Side-chain replacements in a minibinder against a bacterial DUF1214 protein

The target was a bacterial DUF1214 domain-containing protein.

Target sequence: MTAAPPVNNLQNGWNVITSGLGDYGTQYFLRAYTTKIGYGANQAVDAVYPNAAVDSEGQPFSGSHRYLLHFDADKMPPVEGFWSLTLYDKKGFLVANPINRYNLGSMKDLTYNADGSLDLLIQADAPADDRSNWLPSPPAGQGFELTFRMYYPKESVVSRSYVMPGVERLD

Starting binder sequence: GREEAEAIAREVLEEVLEEIEEEGYEYTLDPNVSVVRRGNELLFLFEPLVYRNGVLLAEIAVIVVVDDDDN

The predicted pose of the binder on its target:
């Protein structure tokens, strides 16, 4: 069992691991696979995997609440590849849900705000309107954690000049 | 072109999925694929869901990089 990261060292609630490919317990055998065609050999994926167990105020995530992860237009995750946000239960497993949605990410049809910013909603119940940016959480009373994966991150992620926005509890 | 690069990427993906099955896991995969250009390379993203004995375990990212400077 890996120890939980200290809360005092969190970046807006995120534990940021910038050395190589991260390993988050039960997902070790399922790390992202890559290969590069044209060079004759596989290459290791260049990735950073921030993980959050608490919101921006340091409180554990719970399916009892609704949460917002907001990116300003000029502070989108700086990647040359892809980014994703995945939700796991406290044992590290994906959480079954009626729409079979286990991540949001740059490769999905997300709705951006008129000013170019982005809002990702984490909550148990479907939002009343556009569901494009909804990541289902467990039901009330159940905790969860979030993993934010950045594939082929730009130098600002590696140098830590890019700062992850905190996940804000809405209620 | 893109169609040829995607065919190559899917062939590589089949090898990865075969390894997952050989280790005793099952998977499902959305037939759609995402692609992003990075300089002279196309990055194809596949996100299989991985199961064992019918239990959903994980979603993984399989990224295949194909050199696309040979028009």
């Amino acid at each position: 069992m890996t120890a939980a990261p200290p809360v005092n060292n969190l970046q807006n609630g995120w534990n940021v691991i910038t050395s190589g490919l991260g390993d988050y317990g039960t997902q070790y055998f399922l790390r992202a696979y890559t290969t590069k065609i044209g060079y004759g050999a596989n290459q290791a994926v260049d990735a950073v995997y921030p993980n959050a167990a608490v919101d921006s105020e340091g409180q554990p995530f719970s399916g009892s609440h609704r949460y917002l992860l907001h990116f300003d237009a000029d502070k989108m995750p700086p990647v040359e590849g892809f980014w994703s946000l995945t939700l796991y239960d406290k044992k590290g497993f994906l959480v079954a849900n009626p729409i079979n949605r286990y991540n949001l990410g740059s490769m999905k049809d997300l709705t951006y705000n008129a000013d170019g910013s982005l809002d990702l909603l984490i909550q148990a119940d479907a939002p009343a309107d556009d569901r494009s940016n909804w990541l289902p959480s467990p039901p009330a009373g159940q905790g969860f954690e979030l993993t934010f994966r950045m594939y082929y991150p730009k130098e600002s992620v590696v140098s830590r000049s890019y700062v992850m926005p905190g996940v804000e509890r809405l209620d | 072109g893109r169609e040829e690069a995607e065919a190559i990427a899917r062939e590589v993906l089949e090898e990865v999925l075969e390894e997952i099955e050989e280790e005793g896991y099952e998977y499902t995969l959305d037939p759609n694929v995402s692609v992003v250009r990075r300089g002279n390379e196309l990055l194809f993203l596949f996100e299989p869901l991985v199961y064992r004995n019918g239990v959903l375990l994980a979603e993984i990212a399989v990224i295949v990089v194909v050199d696309d400077d040979d028009n």

All structures and outcomes here were predicted by computation, and none was tested experimentally.

The first design was L49V+I60L. Binder L49 had rested on target Y102, and binder I60 on target L30 and Y33. Computed binding went up, and this became the parent sequence. The shorter V49 still reached Y102, while L60 lay against target L30 and R31, and binder L56 traded target L94 for A96. Both replacements kept hydrophobic character, so the gain probably came from shape, though neither could be credited alone.

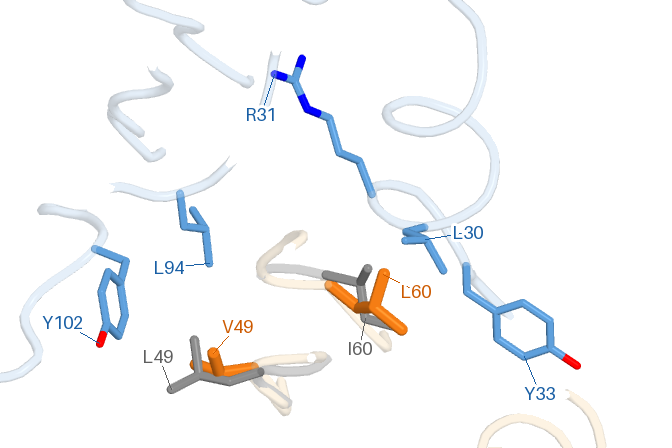
I60L and L49V, with old side chains in gray, new ones in orange, and target L30, R31, Y33, L94 and Y102 in blue. In every panel, a dashed line is a polar contact in that particular model; the text follows the consensus of the predictions, so the two can differ.

L13F+L60I changed a binder helix residue with no lasting target contact and reverted the leucine lying on target L30 and R31. Predicted affinity was essentially unchanged, so the parent sequence stayed. F13 found no steady partner either, I60 kept only L30, and binder V62 picked up target Y33. Position 60 appeared to accept either isomer.

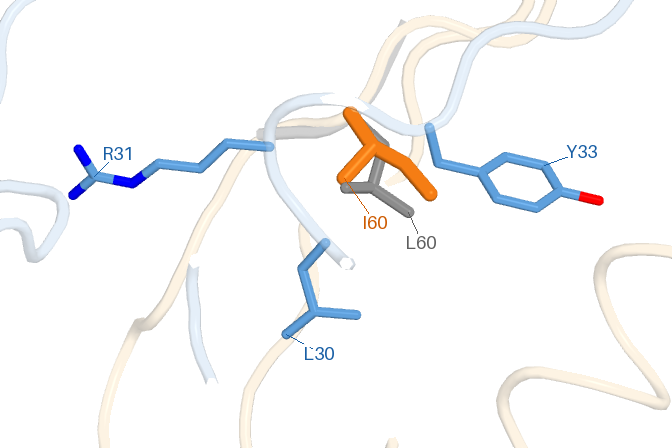
L60I beside target L30, R31 and Y33.

E59D shortened a binder glutamate that had leaned on target N103 and hydrogen-bonded to it. Computed binding held level, and the replacement was not kept. D59 preserved the hydrogen bond and touched target T86 and L94, while binder V16 and L60 reached target I37 and T34, respectively. The added contacts brought no evident benefit.

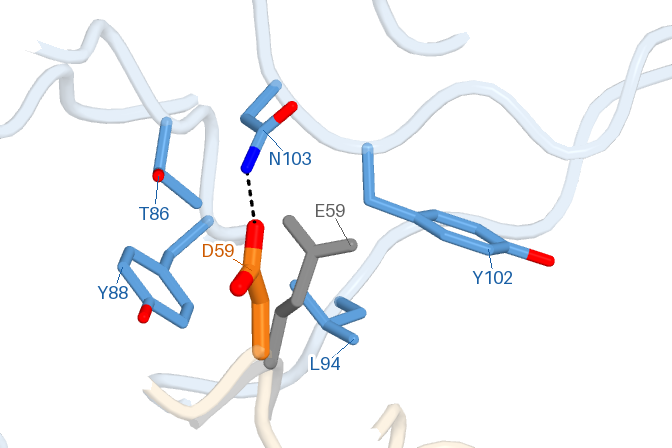
E59D among target T86, L94 and N103.

R38K+E41I altered two charged binder residues. R38 had formed a salt bridge with target E80 and lain against Y152, close to the like charge of target K36, which itself paired with binder E41. The design was predicted to destabilize the complex and was dropped. K38 kept the salt bridge and bonded to the E80 backbone, I41 settled on Y152, and the binder shifted, its V65 meeting target V45. Removing the countercharge to K36 may have been the cost.

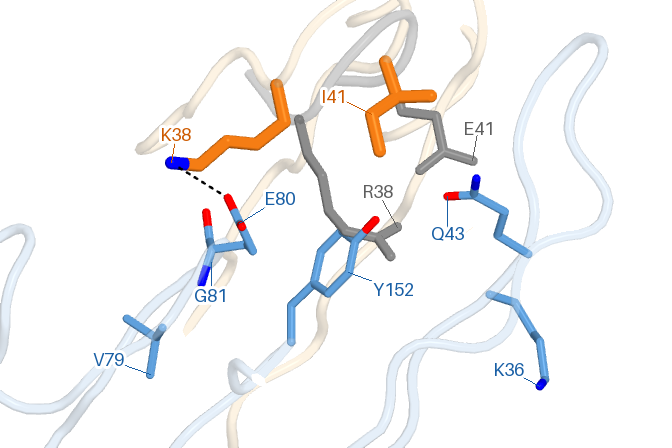
R38K and E41I with target K36, E80 and Y152.

Next came E19D+R38I+E47R+L60Y. In the parent sequence, E19 hydrogen-bonded to target Y33, R38 paired with target E80, E47 bonded to target N103 and K108, and L60 covered target L30 and R31. Predicted affinity fell sharply, and nothing was retained. D19 lost Y33, which Y60 now touched, and I38 met E80 and Y152 without a salt bridge. R47 gave up both partners and sat near the positive target R149. That charge reversal was a plausible cause, although the other replacements could have contributed.

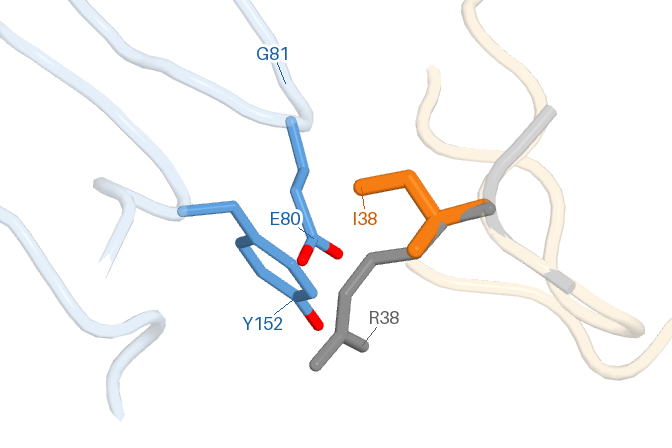
R38I against target E80, G81 and Y152.

L56A+D70E trimmed a binder leucine resting on target A96 and Y102 and lengthened an aspartate with no steady partner. There was no clear change in computed binding, and the parent sequence stood. A56 touched target L94 and Y102, while E70 remained unengaged. A large side chain seemed unnecessary at position 56.

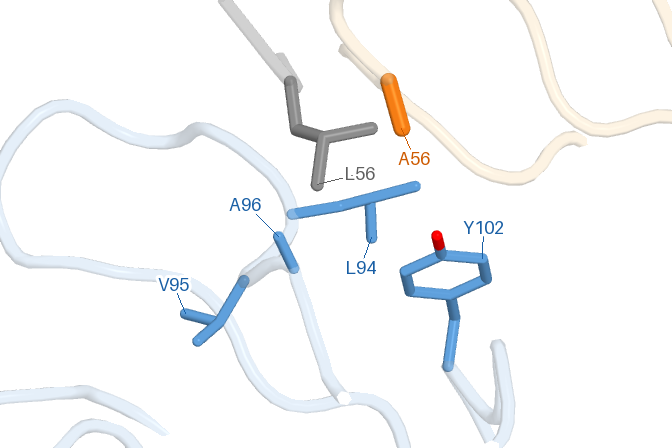
L56A near target L94, A96 and Y102.

In L45F+V49D, the outgoing binder residues had each touched an aromatic ring, L45 at target F82 and V49 at target Y102. Computed binding went down steeply, and the design was discarded. The binder could not be placed reliably, so there were no new contacts to read. Burying a carboxylate against Y102 could have been costly, as could crowding F82 with another ring.

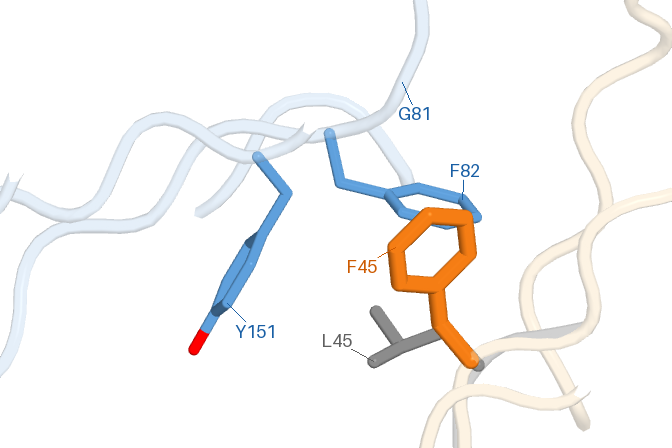
L45F laid onto the earlier design's pose, with target G81, F82 and Y151.

R38I+L43K removed the binder arginine paired with target E80 and put a charge where leucine had lain on target F82 and Y152. Predicted affinity hardly moved, and neither replacement was adopted. I38 still touched E80 and Y152, and K43 kept both rings, although binder I63 lost F82. The lysine's hydrocarbon stem presumably stood in for leucine.

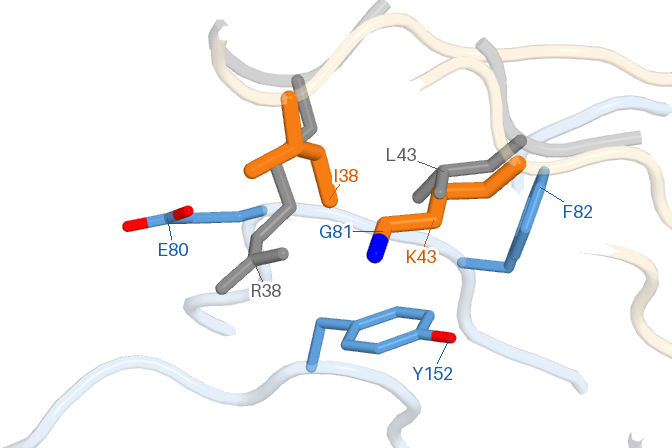
R38I and L43K with target E80, F82 and Y152.

R38K was then made alone, at the same contact with target E80 and Y152. The modelled complex was about as stable as before, leaving the parent sequence in place. K38 touched both residues but made no salt bridge, suggesting that this bridge was dispensable. The earlier loss with R38K+E41I therefore pointed toward E41I or the combination.

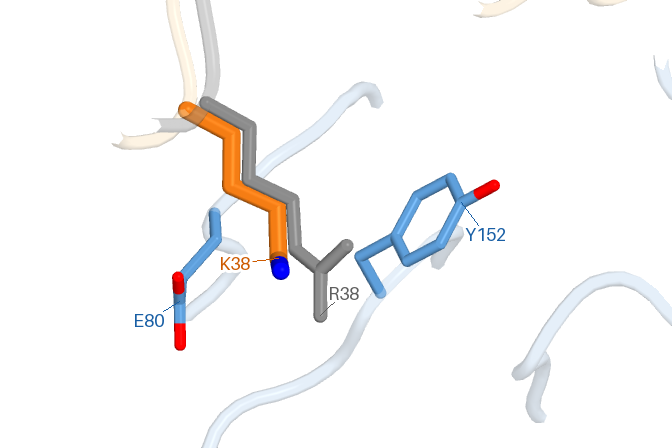
R38K beside target E80 and Y152.

E59Q neutralized the binder glutamate bonded to target N103. Predicted affinity rose, and Q59 entered the parent sequence. The glutamine kept the hydrogen bond, and binder L56 regained target L94. Since aspartate had made no difference here, the likely advantage was losing the charge: an amide can hydrogen-bond while costing less to remove from water.

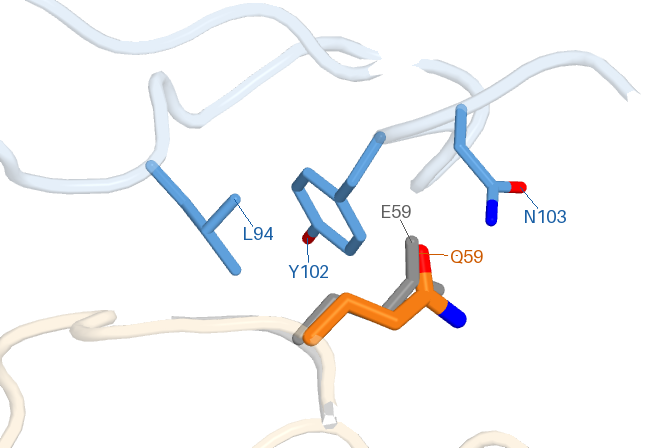
E59Q with target L94, Y102 and N103.

S34L+L45F+L57M+A58W followed. Binder S34 had touched target M107, and binder L45 target F82. Binder L57 had lain on target F93, its backbone bonded to target L94, while binder A58 only grazed target L30, Y88 and L94. The set was predicted to destabilize the complex greatly and was not carried forward. L34 and M57 kept the old contacts, F45 added target Y151, and W58 met L30 and F93. These contacts did not explain the loss, though the extra bulk may have fitted poorly.

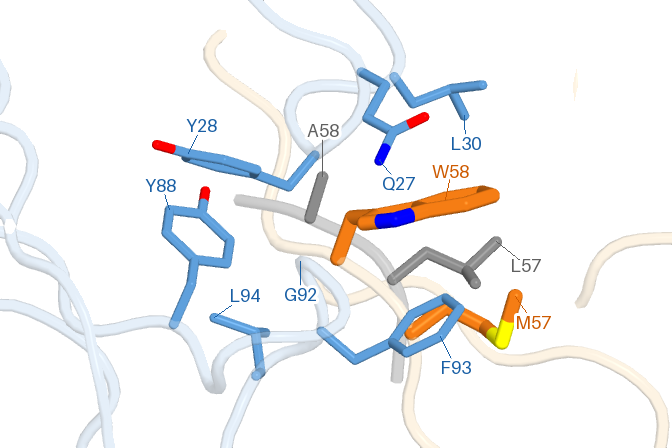
A58W and L57M among target L30, Y88, F93 and L94.

In V12S+Y25F+L57H+L60I, the first two binder positions had no steady target contact in the parent sequence, whereas L57 engaged target F93 and L94, and L60 touched target L30. Computed binding went up, and all four joined the parent sequence. S12 met target I37, and I60 met target Y33. Binder F25, H57 and A58 gathered around target F29, with H57 preserving the leucine's contacts. Binder V55 also reached F93, and binder L56 gained a backbone hydrogen bond to L94. The aromatic cluster and added backbone pairing offered a reasonable explanation, but no replacement was isolated.

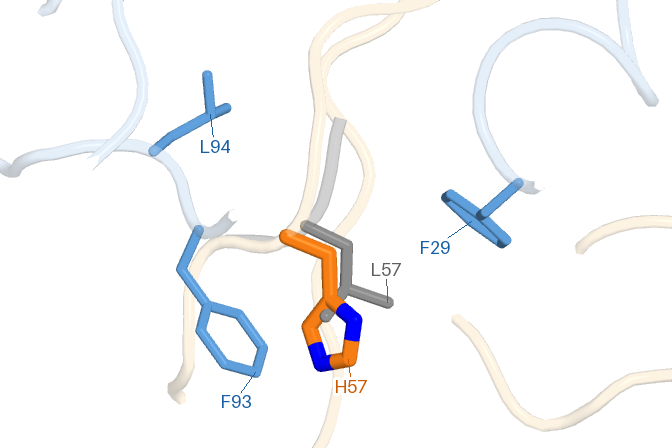
L57H with target F29, F93 and L94.

V49M lengthened the binder side chain on target Y102. Predicted affinity fell a long way, so valine stayed. M49 still touched Y102, but binder V55 lost target F93, and binder L56 lost both target A96 and its backbone bond to target L94. The longer side chain probably displaced the neighboring binder strand.

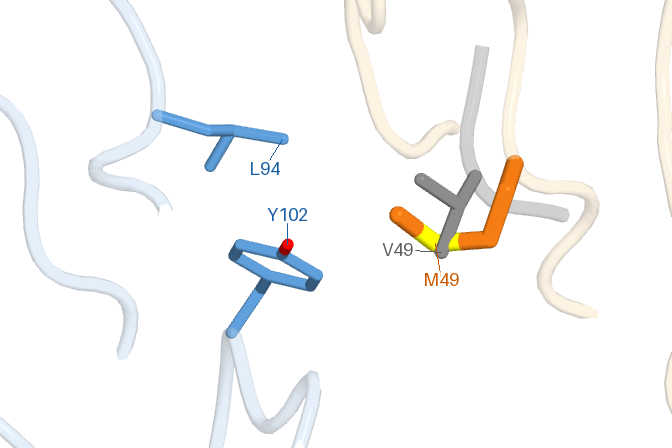
V49M beside target L94 and Y102.

S12T+A58I enlarged two small binder residues, which had touched target I37 and F29, respectively. Computed binding went down, and the pair was set aside. T12 moved to target T35, and I58 left F29 for target L30, R31 and Y88. Binder Q59 reached target L94, but binder L56 again lost its backbone bond there. Bulk at position 58 may have disturbed that pairing, though S12T could have shared the blame.

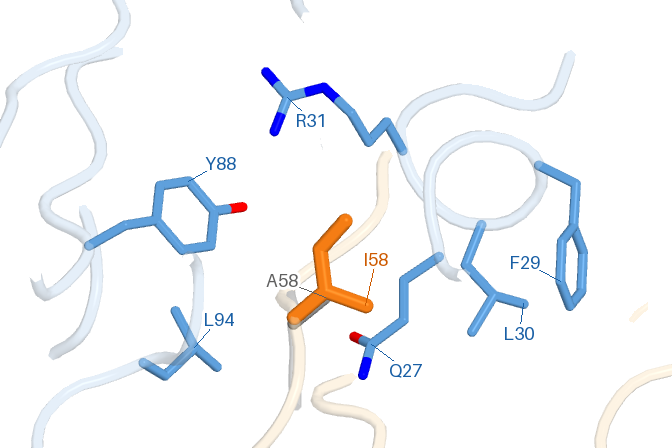
A58I among target F29, L30, R31 and Y88.

R38N+E41Q+E47R+V49F replaced the binder residues salt-bridged to target E80 and K108, the valine on target Y102, and E41, which by then had no steady partner. A large drop in predicted affinity left the parent sequence unchanged. No dependable placement emerged, so contacts could not supply a reason. The charge reversal at 47 and the bulk at 49 both echoed earlier losses.

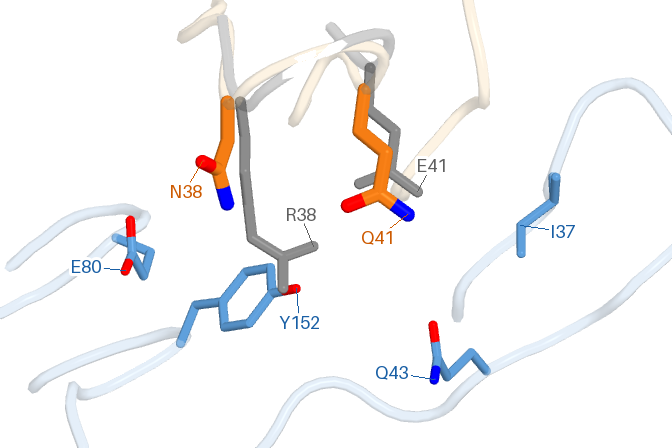
R38N and E41Q with target I37, Q43, E80 and Y152.

The best design overall was V12S+Y25F+L49V+L57H+E59Q, with position 60 back at its original isoleucine. Its interface was confidently modelled, and its computed binding was far above that of the starting binder.

Final binder sequence: GREEAEAIARESLEEVLEEIEEEGFEYTLDPNVSVVRRGNELLFLFEPVVYRNGVLHAQIAVIVVVDDDDN

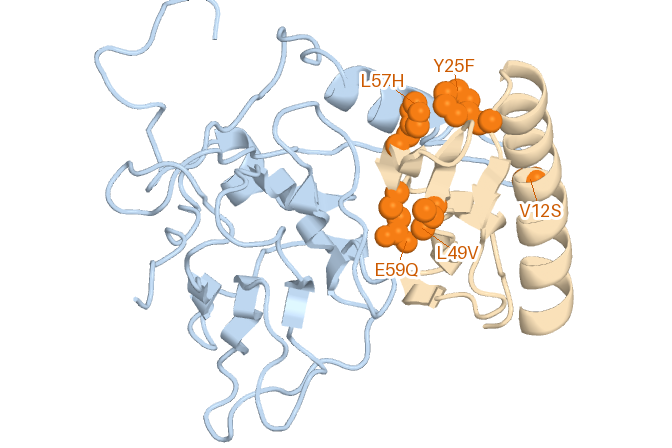
The whole final complex, with the target in pale blue, the binder in pale orange and side chains that differ from the start as orange spheres.

Taken together, the predictions favored a binder held by backbone hydrogen bonds in two places: binder 56 and 57 with target L94, and binder 63 and 65 with target T35 and I37. Around these they favored rings at binder 25 and 57 near target F29, a benefit seen only alongside other replacements, and a compact valine at 49 against target Y102. Neutral glutamine at 59, which finally bonded to target R149 through a backbone interaction, was the only gain traced to a single replacement. Binder V36, L43, L45 and I63 supplied aliphatic cover for target F82, and binder E47 complemented target N103 and K108. Binder positions 38, 43 and 56 appeared more forgiving, and 60 took leucine or isoleucine.

The predictions most clearly disfavored methionine at binder 49. Less certainly, because these came in combinations, they argued against a charge or ring at 49, a positive residue at 47, isoleucine at 41, phenylalanine at 45, and bulky side chains in place of alanine at 58.